The target is the PX domain of PX domain-containing protein kinase-like protein, from Mus musculus.

Target sequence: LDDTVPLTAAVEASQSLQSHTEYIIRVQRGISAENSWQIVRRYSDFDLLNNSLQITGLSLPLPPKKLIGNMDREFIAERQRGLQNYLNVIMANHVLSNCELLKKFLDPNNYSA
Starting binder sequence: HDDGGGDDDERKKRKKRKLKKEYRQMLKGLREELESLERKFANGDASKADKRRYKSLKQEFNDALLQFEEEMKKIN

Co-folded model of the target and the binder:
Amino acid sequence: LDDTVPLTAAVEASQSLQSHTEYIIRVQRGISAENSWQIVRRYSDFDLLNNSLQITGLSLPLPPKKLIGNMDREFIAERQRGLQNYLNVIMANHVLSNCELLKKFLDPNNYSA
Amino acid sequence: HDDGGGDDDERKKRKKRKLKKEYRQMLKGLREELESLERKFANGDASKADKRRYKSLKQEFNDALLQFEEEMKKIN
């Protein structure tokens, strides 16, 4: 078995733009802050990731879509917590947390929606 | 062209459903087998052959999942 140093992902903040919210996520490899970086993702990025990961047969707790009122402060805070939980569940699954699709999602240099 | 927008959207939905069906059984099976091997590792029951099989299946899982994502993007 490959002994890969575990990744963690923390949703540290959100930024409300006029048409959508962006989430600032800190990704860290192991316990060293030297091996950490930040990425910026929006809900639709998580939705696309989830559509792919769902094909593996797991039920993952992605917060629901919301077309109206999705810029409300309380909704954004609730969604941020839900996205944190979503990432926590993925990271706890060793097959998913080590897959290339997830690594690409967490990559600060190589992302396209 | 606006008239084609509605027909194109429905066509894209059908293509996505077909693609999901094509990949779902394989990817679920690969994930389940990988998880089974991981349990063997945790229990100390894994053979050398199990470790080689895990690496091979992990590559197969990653390749299929990435290919699925790429094909889904082409439909959009």

Every structure and every binding outcome discussed here is calculated, not measured, and would need the bench to confirm it.

## Mutant 1: positions 62 and 65

The first mutant is p.Asn62Lys/p.Leu65His, both on binder helix 2. In the starting design, Asn62 packs against target Cys99 and Glu100 and hydrogen-bonds to the backbone of Glu100, while Leu65 packs on target Ser52 and Leu101. The p.Asn62Lys/p.Leu65His variant shows strongly reduced predicted binding to the target, so the starting design remains the running best. The model no longer settles on one placement for the binder, so no new contacts can be read. A plausible factor is that His, more polar than Leu, is a poorer partner for Leu101.

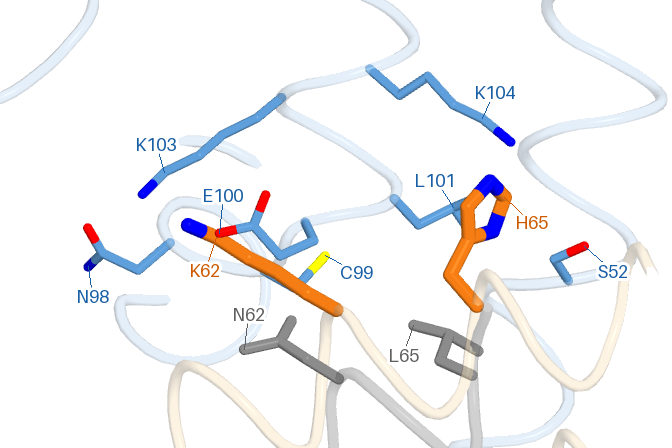
Binder mutations p.Asn62Lys and p.Leu65His (old side chains gray, new ones orange) near target Ser52, Cys99, Glu100 and Leu101 (blue), laid onto the earlier design's pose. Each close-up shows one of several predicted models, with close polar atoms joined by dashes; the discussion ignores those that don't recur across predictions.

## Mutant 2: positions 28 and 65

Next comes p.Lys28Arg/p.Leu65Val. Lys28, on helix 1, only skims target Ile55, Thr56 and Gly57; Leu65 makes the Ser52 and Leu101 contacts already described. Placed in the running best, the pair shifts predicted binding unfavorably, and by a large margin; the starting design stays. Val65 keeps Leu101 but loses Ser52, and binder Leu27 and Arg31 both lose their packing on Thr56. Val is smaller than Leu, so it probably fills the space less well, though the two mutations are not separated.

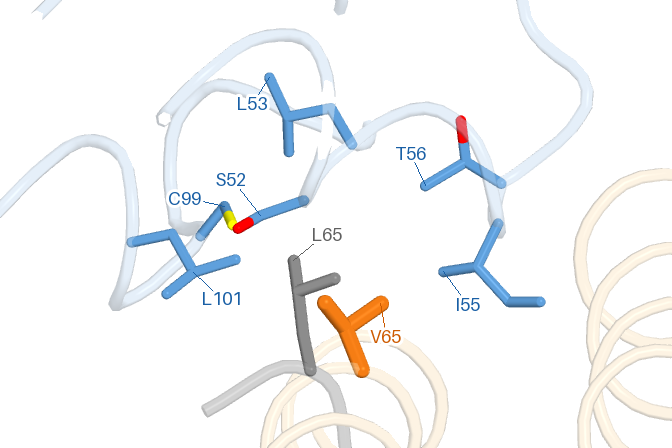
The p.Leu65Val mutation near target Ser52, Ile55, Thr56, Cys99 and Leu101.

## Mutant 3: positions 35 and 51

This mutant is p.Glu35Thr/p.Lys51Val. Glu35, on helix 1, hydrogen-bonds to target Asn93; Lys51, on helix 2, merely comes near target Leu1. As a result of p.Glu35Thr/p.Lys51Val, predicted affinity decreases, a plain loss rather than a collapse, and the running best is unchanged. Neither new residue holds a steady target contact. Losing the hydrogen bond to Asn93 may contribute, but packing also rearranges elsewhere: Phe61 leaves Cys99 and Leu66 leaves Leu101.

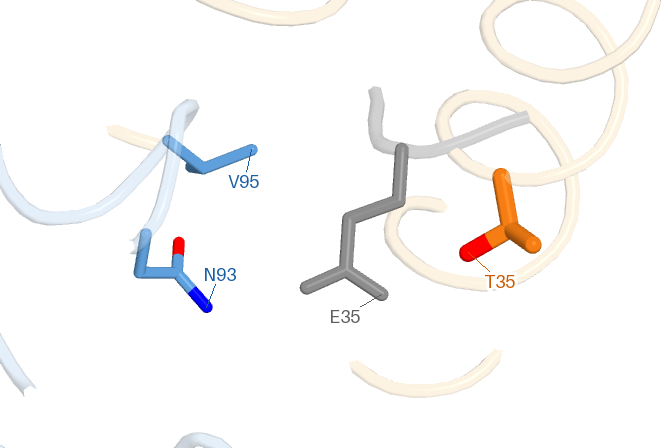
The p.Glu35Thr mutation near target Asn93 and Val95.

## Mutant 4: positions 24 and 66

Here the mutations are p.Arg24Ala/p.Leu66Asn. Arg24, on helix 1, packs on target Ile55; Leu66, on helix 2, packs on target Glu100 and Leu101. Once p.Arg24Ala/p.Leu66Asn is introduced, the binder becomes a tighter binder by prediction, and this mutant is the new running best. Ala24 now only grazes Ile55, Asn66 hydrogen-bonds to Glu100, and Leu65 packs on Cys99 instead of Leu101. A polar amide likely suits charged Glu100 better than a greasy Leu does, but the gain belongs to the pair.

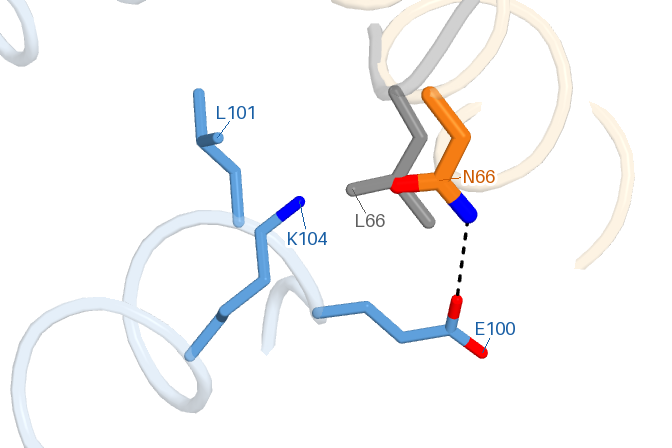
The p.Leu66Asn mutation near target Glu100, Leu101 and Lys104.

## Mutant 5: positions 20, 26 and 62

The new running best now receives p.Lys20Met/p.Met26Ile/p.Asn62Ile. On helix 1, Lys20 packs on target Ile55 and Met26 has no steady target contact; on helix 2, Asn62 still packs on Glu100 and hydrogen-bonds to its backbone. What this variant does to predicted binding, relative to the running best, is reduce it heavily, so mutant 4 stays in place. The binder's position becomes uncertain. Ile62 has no side-chain group to replace the lost hydrogen bond, but three simultaneous mutations leave the cause open.

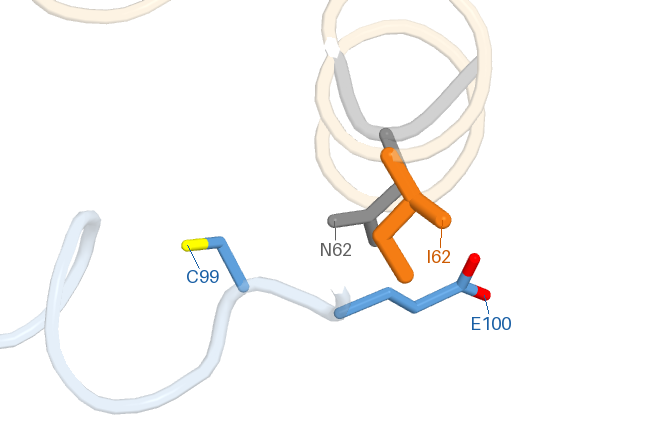
The p.Asn62Ile mutation near target Cys99 and Glu100, laid onto the earlier design's pose.

## Mutant 6: positions 62, 69 and 70

Ile62 returns with different companions: p.Asn62Ile/p.Glu69Asp/p.Glu70Ala, all on helix 2. Asn62 has its Glu100 contacts, Glu69 packs on target Leu101, and Glu70 touches nothing steadily. The variant shows much reduced predicted binding to the target, and mutant 4 remains the running best. The binder shifts: Ile62 packs on target Val95 and Asn98, and Asp69 keeps Leu101 while forming a salt bridge with Lys104. Those contacts look favorable, so they do not explain the loss; Arg31's lost packing on Thr56 and Val95 may be part of it.

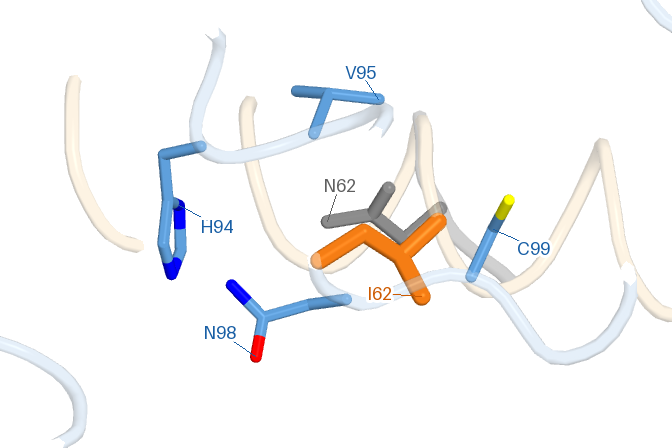
The p.Asn62Ile mutation near target His94, Val95, Asn98 and Cys99, with the old binder laid onto the new pose.

## Mutant 7: positions 62, 65 and 69

This helix 2 trio is p.Asn62Arg/p.Leu65Trp/p.Glu69Leu. The old residues touch Glu100, Cys99 and Leu101 respectively. Placed in the running best, the three mutations shift predicted binding unfavorably and strongly; mutant 4 stays. No dependable placement emerges. Trp is far larger than Leu, so crowding at position 65 is a reasonable suspicion, not a demonstrated cause.

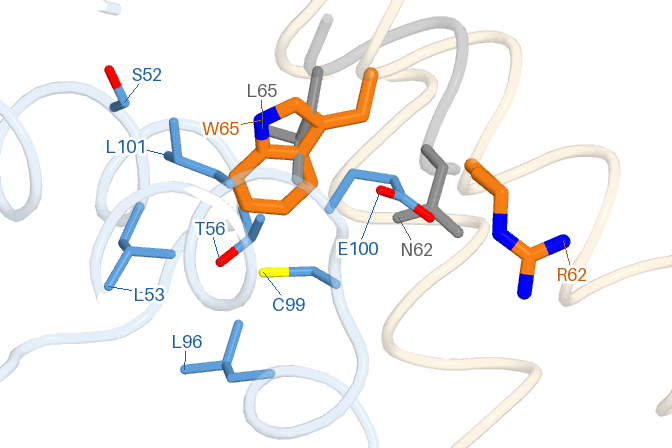
The p.Asn62Arg and p.Leu65Trp mutations near target Ser52, Thr56, Cys99, Glu100 and Leu101.

## Mutant 8: positions 34 and 62

The pair is p.Leu34Met/p.Asn62Ile. Leu34, on helix 1, packs on target Val95, and Asn62 holds Glu100 from helix 2. As a result of p.Leu34Met/p.Asn62Ile, predicted affinity decreases sharply, and mutant 4 is kept. The model cannot place this binder reliably. Met is still hydrophobic, so polarity at position 34 is no obvious culprit, and the contacts leave the result unexplained.

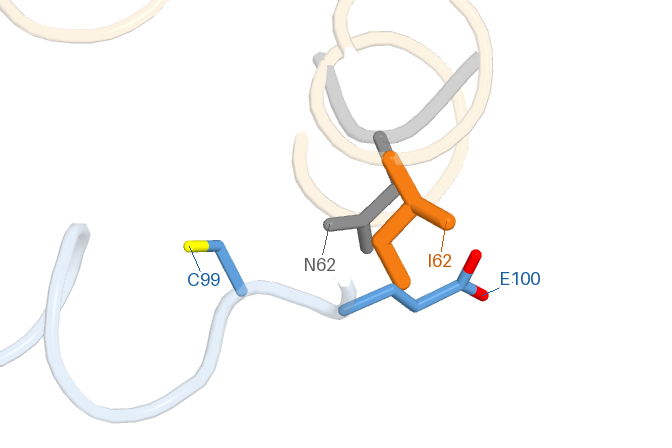
The p.Asn62Ile mutation near target Cys99 and Glu100, laid onto the earlier design's pose.

## Mutant 9: positions 61, 66 and 73

Three helix 2 mutations come together: p.Phe61Val/p.Asn66His/p.Lys73Leu. Phe61 packs on target Thr56, Val95 and Cys99, Asn66 hydrogen-bonds to Glu100, and Lys73 just reaches Ala113. Once they are introduced, the binder becomes a much weaker binder by prediction; mutant 4 stands. Val61 retains only Val95, His66 loses the hydrogen bond, and Leu73 has no steady contact. The smaller Val probably covers less of the target's greasy surface, with the other changes possibly adding to the loss.

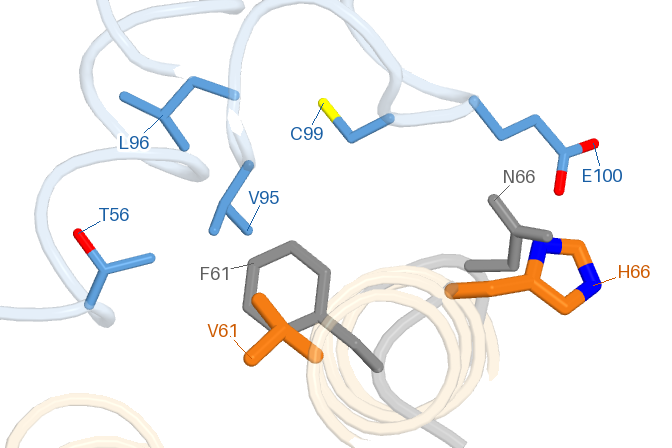
The p.Phe61Val and p.Asn66His mutations near target Thr56, Val95, Cys99 and Glu100.

## Mutant 10: positions 35 and 68

Now consider p.Glu35Gln/p.Phe68Trp. Glu35 hydrogen-bonds to target Asn93 from helix 1; Phe68, on helix 2, packs on target Ser52 and Ile55. What the variant does to predicted binding, relative to the running best, is reduce it greatly, so mutant 4 continues. Gln35 makes no steady contact, Trp68 keeps Ile55 but not Ser52, and Arg31 and Leu34 both lose Val95. The bulkier Trp may disturb its surroundings, although Gln35 could share the blame.

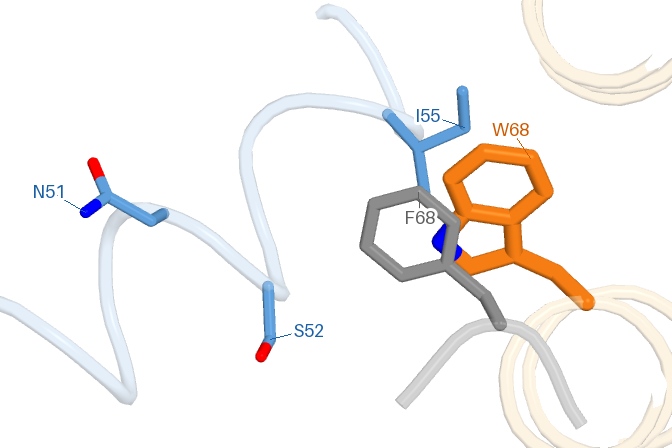
The p.Phe68Trp mutation near target Asn51, Ser52 and Ile55.

## Mutant 11: positions 20, 65 and 73

The mutations are p.Lys20Met/p.Leu65Gln/p.Lys73Tyr. Lys20 packs on target Ile55, Leu65 on target Cys99, and Lys73 passes close to Ala113. The variant shows far lower predicted binding to the target, and mutant 4 is retained. The binding pose is lost from the prediction. Gln65 puts a polar group where a hydrophobic one had been, a likely handicap, though not an isolated one.

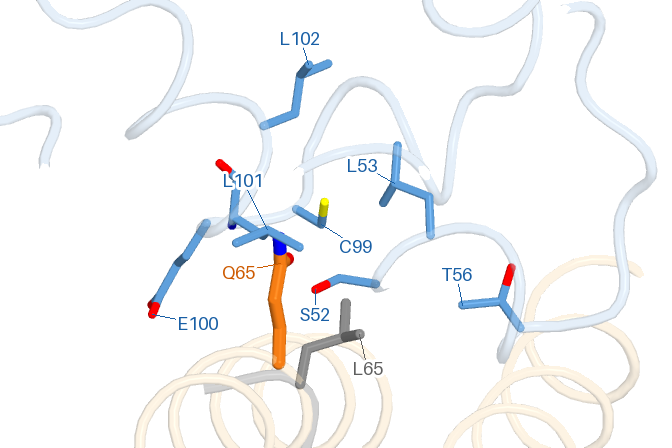
The p.Leu65Gln mutation near target Ser52, Thr56, Cys99 and Leu101, laid onto the earlier design's pose.

## Mutant 12: positions 58, 62 and 68

On helix 2, this mutant carries p.Lys58Glu/p.Asn62Arg/p.Phe68Thr. Lys58 forms a salt bridge with target Asp3, Asn62 binds Glu100, and Phe68 packs on Ser52 and Ile55. Placed in the running best, the set shifts predicted binding unfavorably by a wide margin; mutant 4 remains. There is again no trustworthy arrangement to inspect. Glu58 would bring negative charge toward negative Asp3, one probable penalty among three changes.

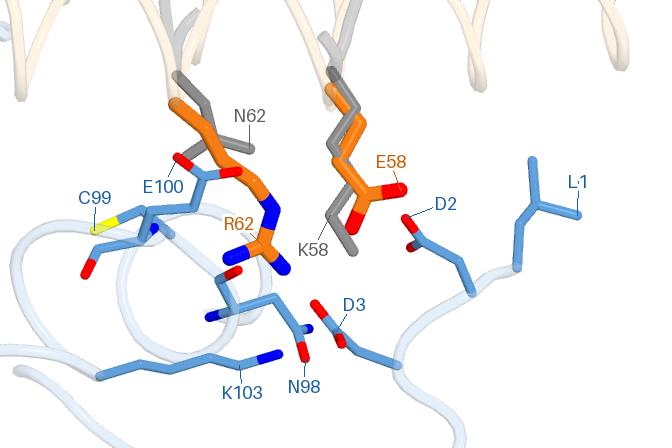
The p.Lys58Glu and p.Asn62Arg mutations near target Asp3, Cys99 and Glu100, laid onto the earlier design's pose.

## Mutant 13: positions 28, 34 and 61

This one combines p.Lys28Leu/p.Leu34Val/p.Phe61Asp. Lys28 lies loosely near target Ile55 and Thr56, Leu34 packs on Val95, and Phe61 covers Thr56, Val95 and Cys99. As a result, predicted affinity decreases severely, and mutant 4 is still the running best. The interface can no longer be modelled with confidence. A charged Asp in place of Phe beside hydrophobic Val95 is a likely contributor.

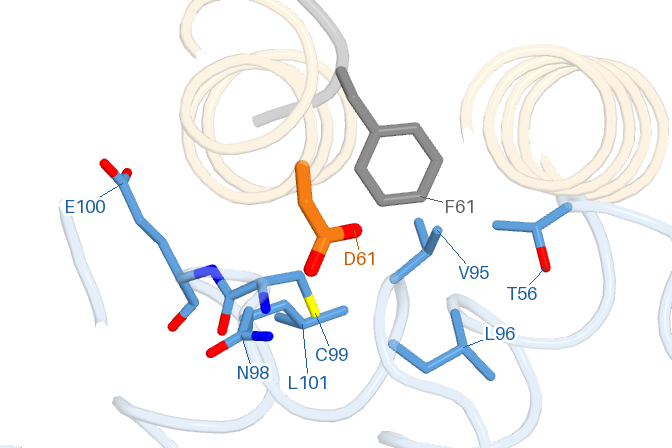
The p.Phe61Asp mutation near target Thr56, Val95 and Cys99, laid onto the earlier design's pose.

## Mutant 14: positions 54, 58 and 62

Three more helix 2 mutations follow: p.Tyr54Leu/p.Lys58Gln/p.Asn62Ile. Tyr54 packs on target Leu1, Lys58 pairs with Asp3, and Asn62 holds Glu100. Once they are introduced, the binder becomes a tighter binder by prediction, and mutant 14 becomes the running best. The pose shifts: Leu54 lets go of the target, Gln58 packs on His94 and Val95, and Ile62 packs on Val95 and Asn98. Hydrophobic Ile62 against Val95 is a sensible match, but mutant 6 had that contact too, so Ile62 alone does not account for the gain.

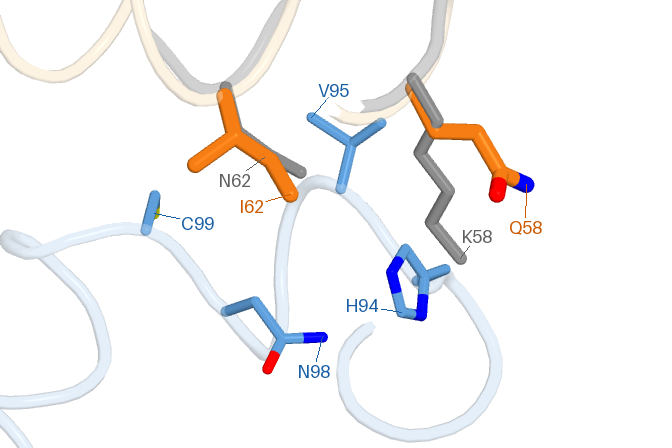
The p.Lys58Gln and p.Asn62Ile mutations near target His94, Val95, Asn98 and Cys99, with the old binder laid onto the new pose.

## Mutant 15: positions 36, 69 and 70

The new background takes p.Ser36Ala/p.Glu69Asp/p.Glu70Ala. Ser36, on helix 1, and Glu70, on helix 2, have no steady target contacts; Glu69 packs on Leu101. What the variant does to predicted binding, relative to the running best, is essentially nothing, so mutant 14 stays and these mutations are not carried forward. Asp69 keeps Leu101 and gains a salt bridge with Lys104. The opposite charges suit each other, yet no net benefit appears.

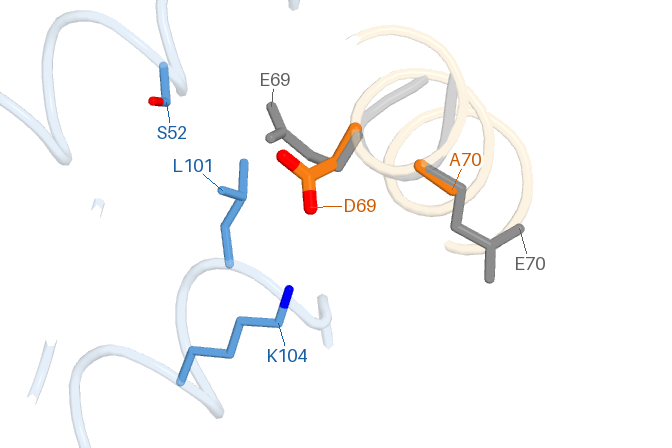
The p.Glu69Asp and p.Glu70Ala mutations near target Ser52, Leu101 and Lys104.

## Mutant 16: positions 61, 65 and 69

Helix 2 now changes by p.Phe61His/p.Leu65Glu/p.Glu69Gln. Phe61 packs on target Thr56 and Val95, Leu65 on Thr56 and Cys99, and Glu69 on Leu101. The variant shows markedly reduced predicted binding to the target; mutant 14 is kept. Its docking becomes indeterminate. Replacing hydrophobic Leu65 with charged Glu probably hurts, as may the more polar His61.

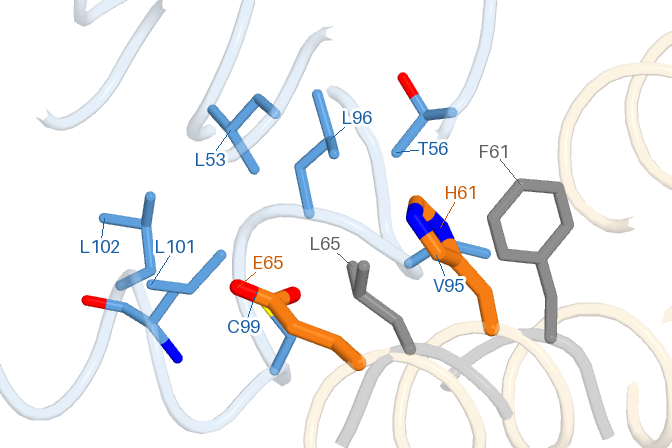
The p.Phe61His and p.Leu65Glu mutations near target Thr56, Val95, Cys99 and Leu101, laid onto the earlier design's pose.

## Mutant 17: positions 31, 61 and 69

The set is p.Arg31Leu/p.Phe61Trp/p.Glu69Asp. Arg31, on helix 1, hydrogen-bonds to the backbone of target Thr56 and packs on Gly57 and Leu58; Phe61 and Glu69 keep the contacts just listed. Placed in the running best, the set shifts predicted binding unfavorably and substantially, leaving mutant 14 ahead. No firm pose survives. Leu31 cannot make Arg31's side-chain hydrogen bond, a likely cost, while Asp69 was tolerated in mutant 15.

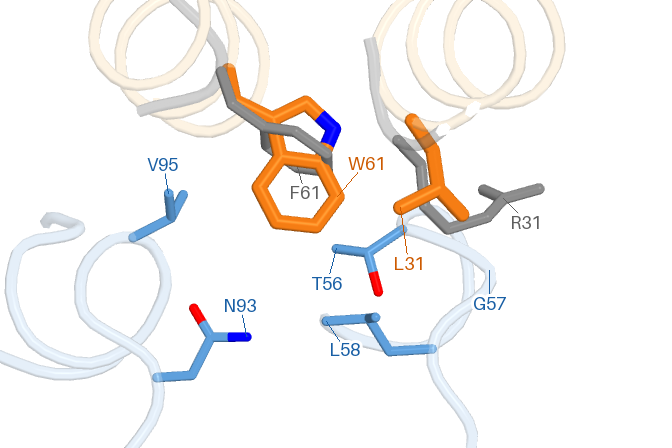
The p.Arg31Leu and p.Phe61Trp mutations near target Thr56, Gly57, Leu58 and Val95.

## Mutant 18: positions 29, 63 and 69

Here p.Gly29Pro/p.Asp63Asn/p.Glu69Asp enters mutant 14. Gly29, on helix 1, and Asp63, on helix 2, have no steady target contacts, while Glu69 packs on Leu101. As a result of these mutations, predicted affinity increases, and mutant 18 is the new running best. Asp69 again adds a salt bridge with Lys104, and Ala24 and Leu65 both gain packing on Ile55. Since Asp69 brought no clear gain in mutant 15, Pro29 or Asn63 may matter indirectly, but the contacts do not show how.

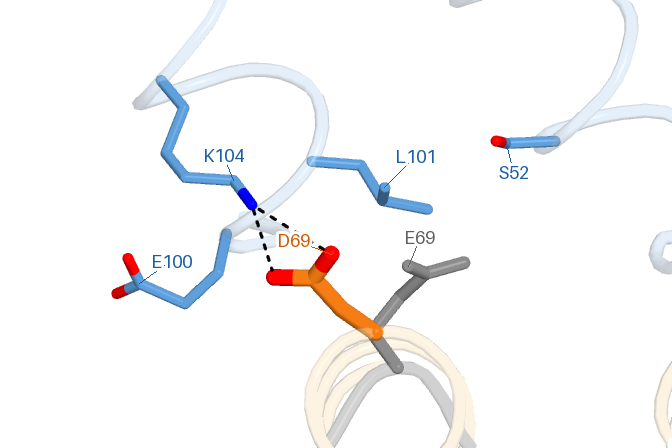
The p.Glu69Asp mutation near target Ser52, Glu100, Leu101 and Lys104.

## Mutant 19: positions 31, 65 and 68

The mutations are p.Arg31Ala/p.Leu65Tyr/p.Phe68Thr. Arg31 holds the Thr56 backbone and packs on Gly57 and Leu58, Leu65 packs on Ile55, Thr56 and Cys99, and Phe68 packs on Ser52 and Ile55. Once they are introduced, the binder becomes a far weaker binder by prediction, and mutant 18 remains the running best. The modelled complex loses its definition. Ala31 lacks the side chain for Arg31's hydrogen bond, and Thr68 offers less hydrophobic surface than Phe; either could contribute.

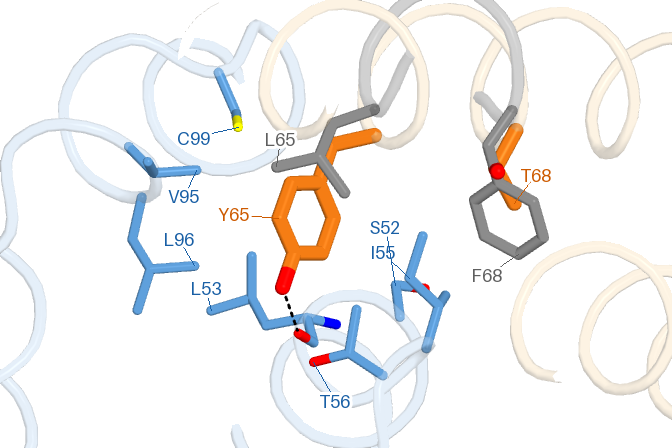
The p.Leu65Tyr and p.Phe68Thr mutations near target Ser52, Ile55, Thr56 and Cys99.

## The overall best

Mutant 18 is the overall best, with predicted binding far better than the starting design's. It combines the mutations carried forward from mutants 4, 14 and 18.

Final binder sequence: HDDGGGDDDERKKRKKRKLKKEYAQMLKPLREELESLERKFANGDASKADKRRLKSLQQEFINALNQFDEEMKKIN

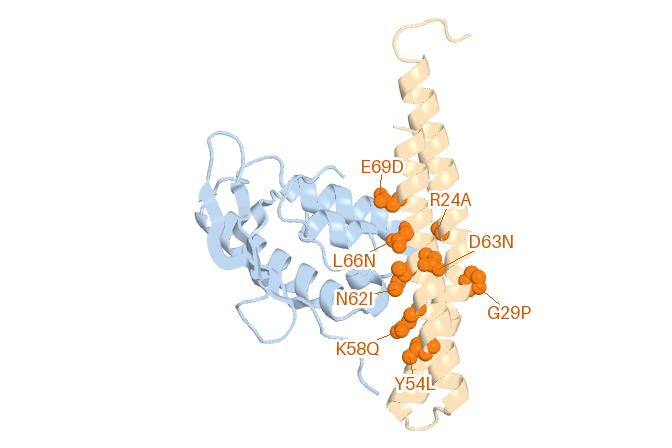
The whole final complex, with the target in pale blue, the binder in pale orange, and the side chains that differ from the start as orange spheres.

## What this target wants from a binder

The predictions favor a hydrophobic core on helix 2: Phe61 against target Thr56 and Val95, Leu65 against Ile55, Thr56 and Cys99, and Phe68 against Ser52 and Ile55. Every replacement tried at these positions, whether smaller, larger, polar or charged, comes with a large predicted loss, though always alongside other mutations. Keeping these three residues is the safest reading.

On helix 1, Arg31 is worth keeping for its hydrogen bond to the Thr56 backbone; Leu and Ala both accompany losses. Lys20, Ala24 and Leu27 add packing on Ile55.

Around the edge, polarity and charge need matching. Asn66 suits Glu100, and Asp69 can pair with Lys104, although that salt bridge alone earns no clear gain. Position 58 favors neutral Gln in the final setting, while Glu near Asp3 looks risky.

Position 62 depends on context. Lys and Arg appear only in weaker variants, and Ile fails in three combinations before succeeding beside Leu54 and Gln58. The predictions therefore favor keeping that trio together, and avoiding polar or charged replacements in the hydrophobic core.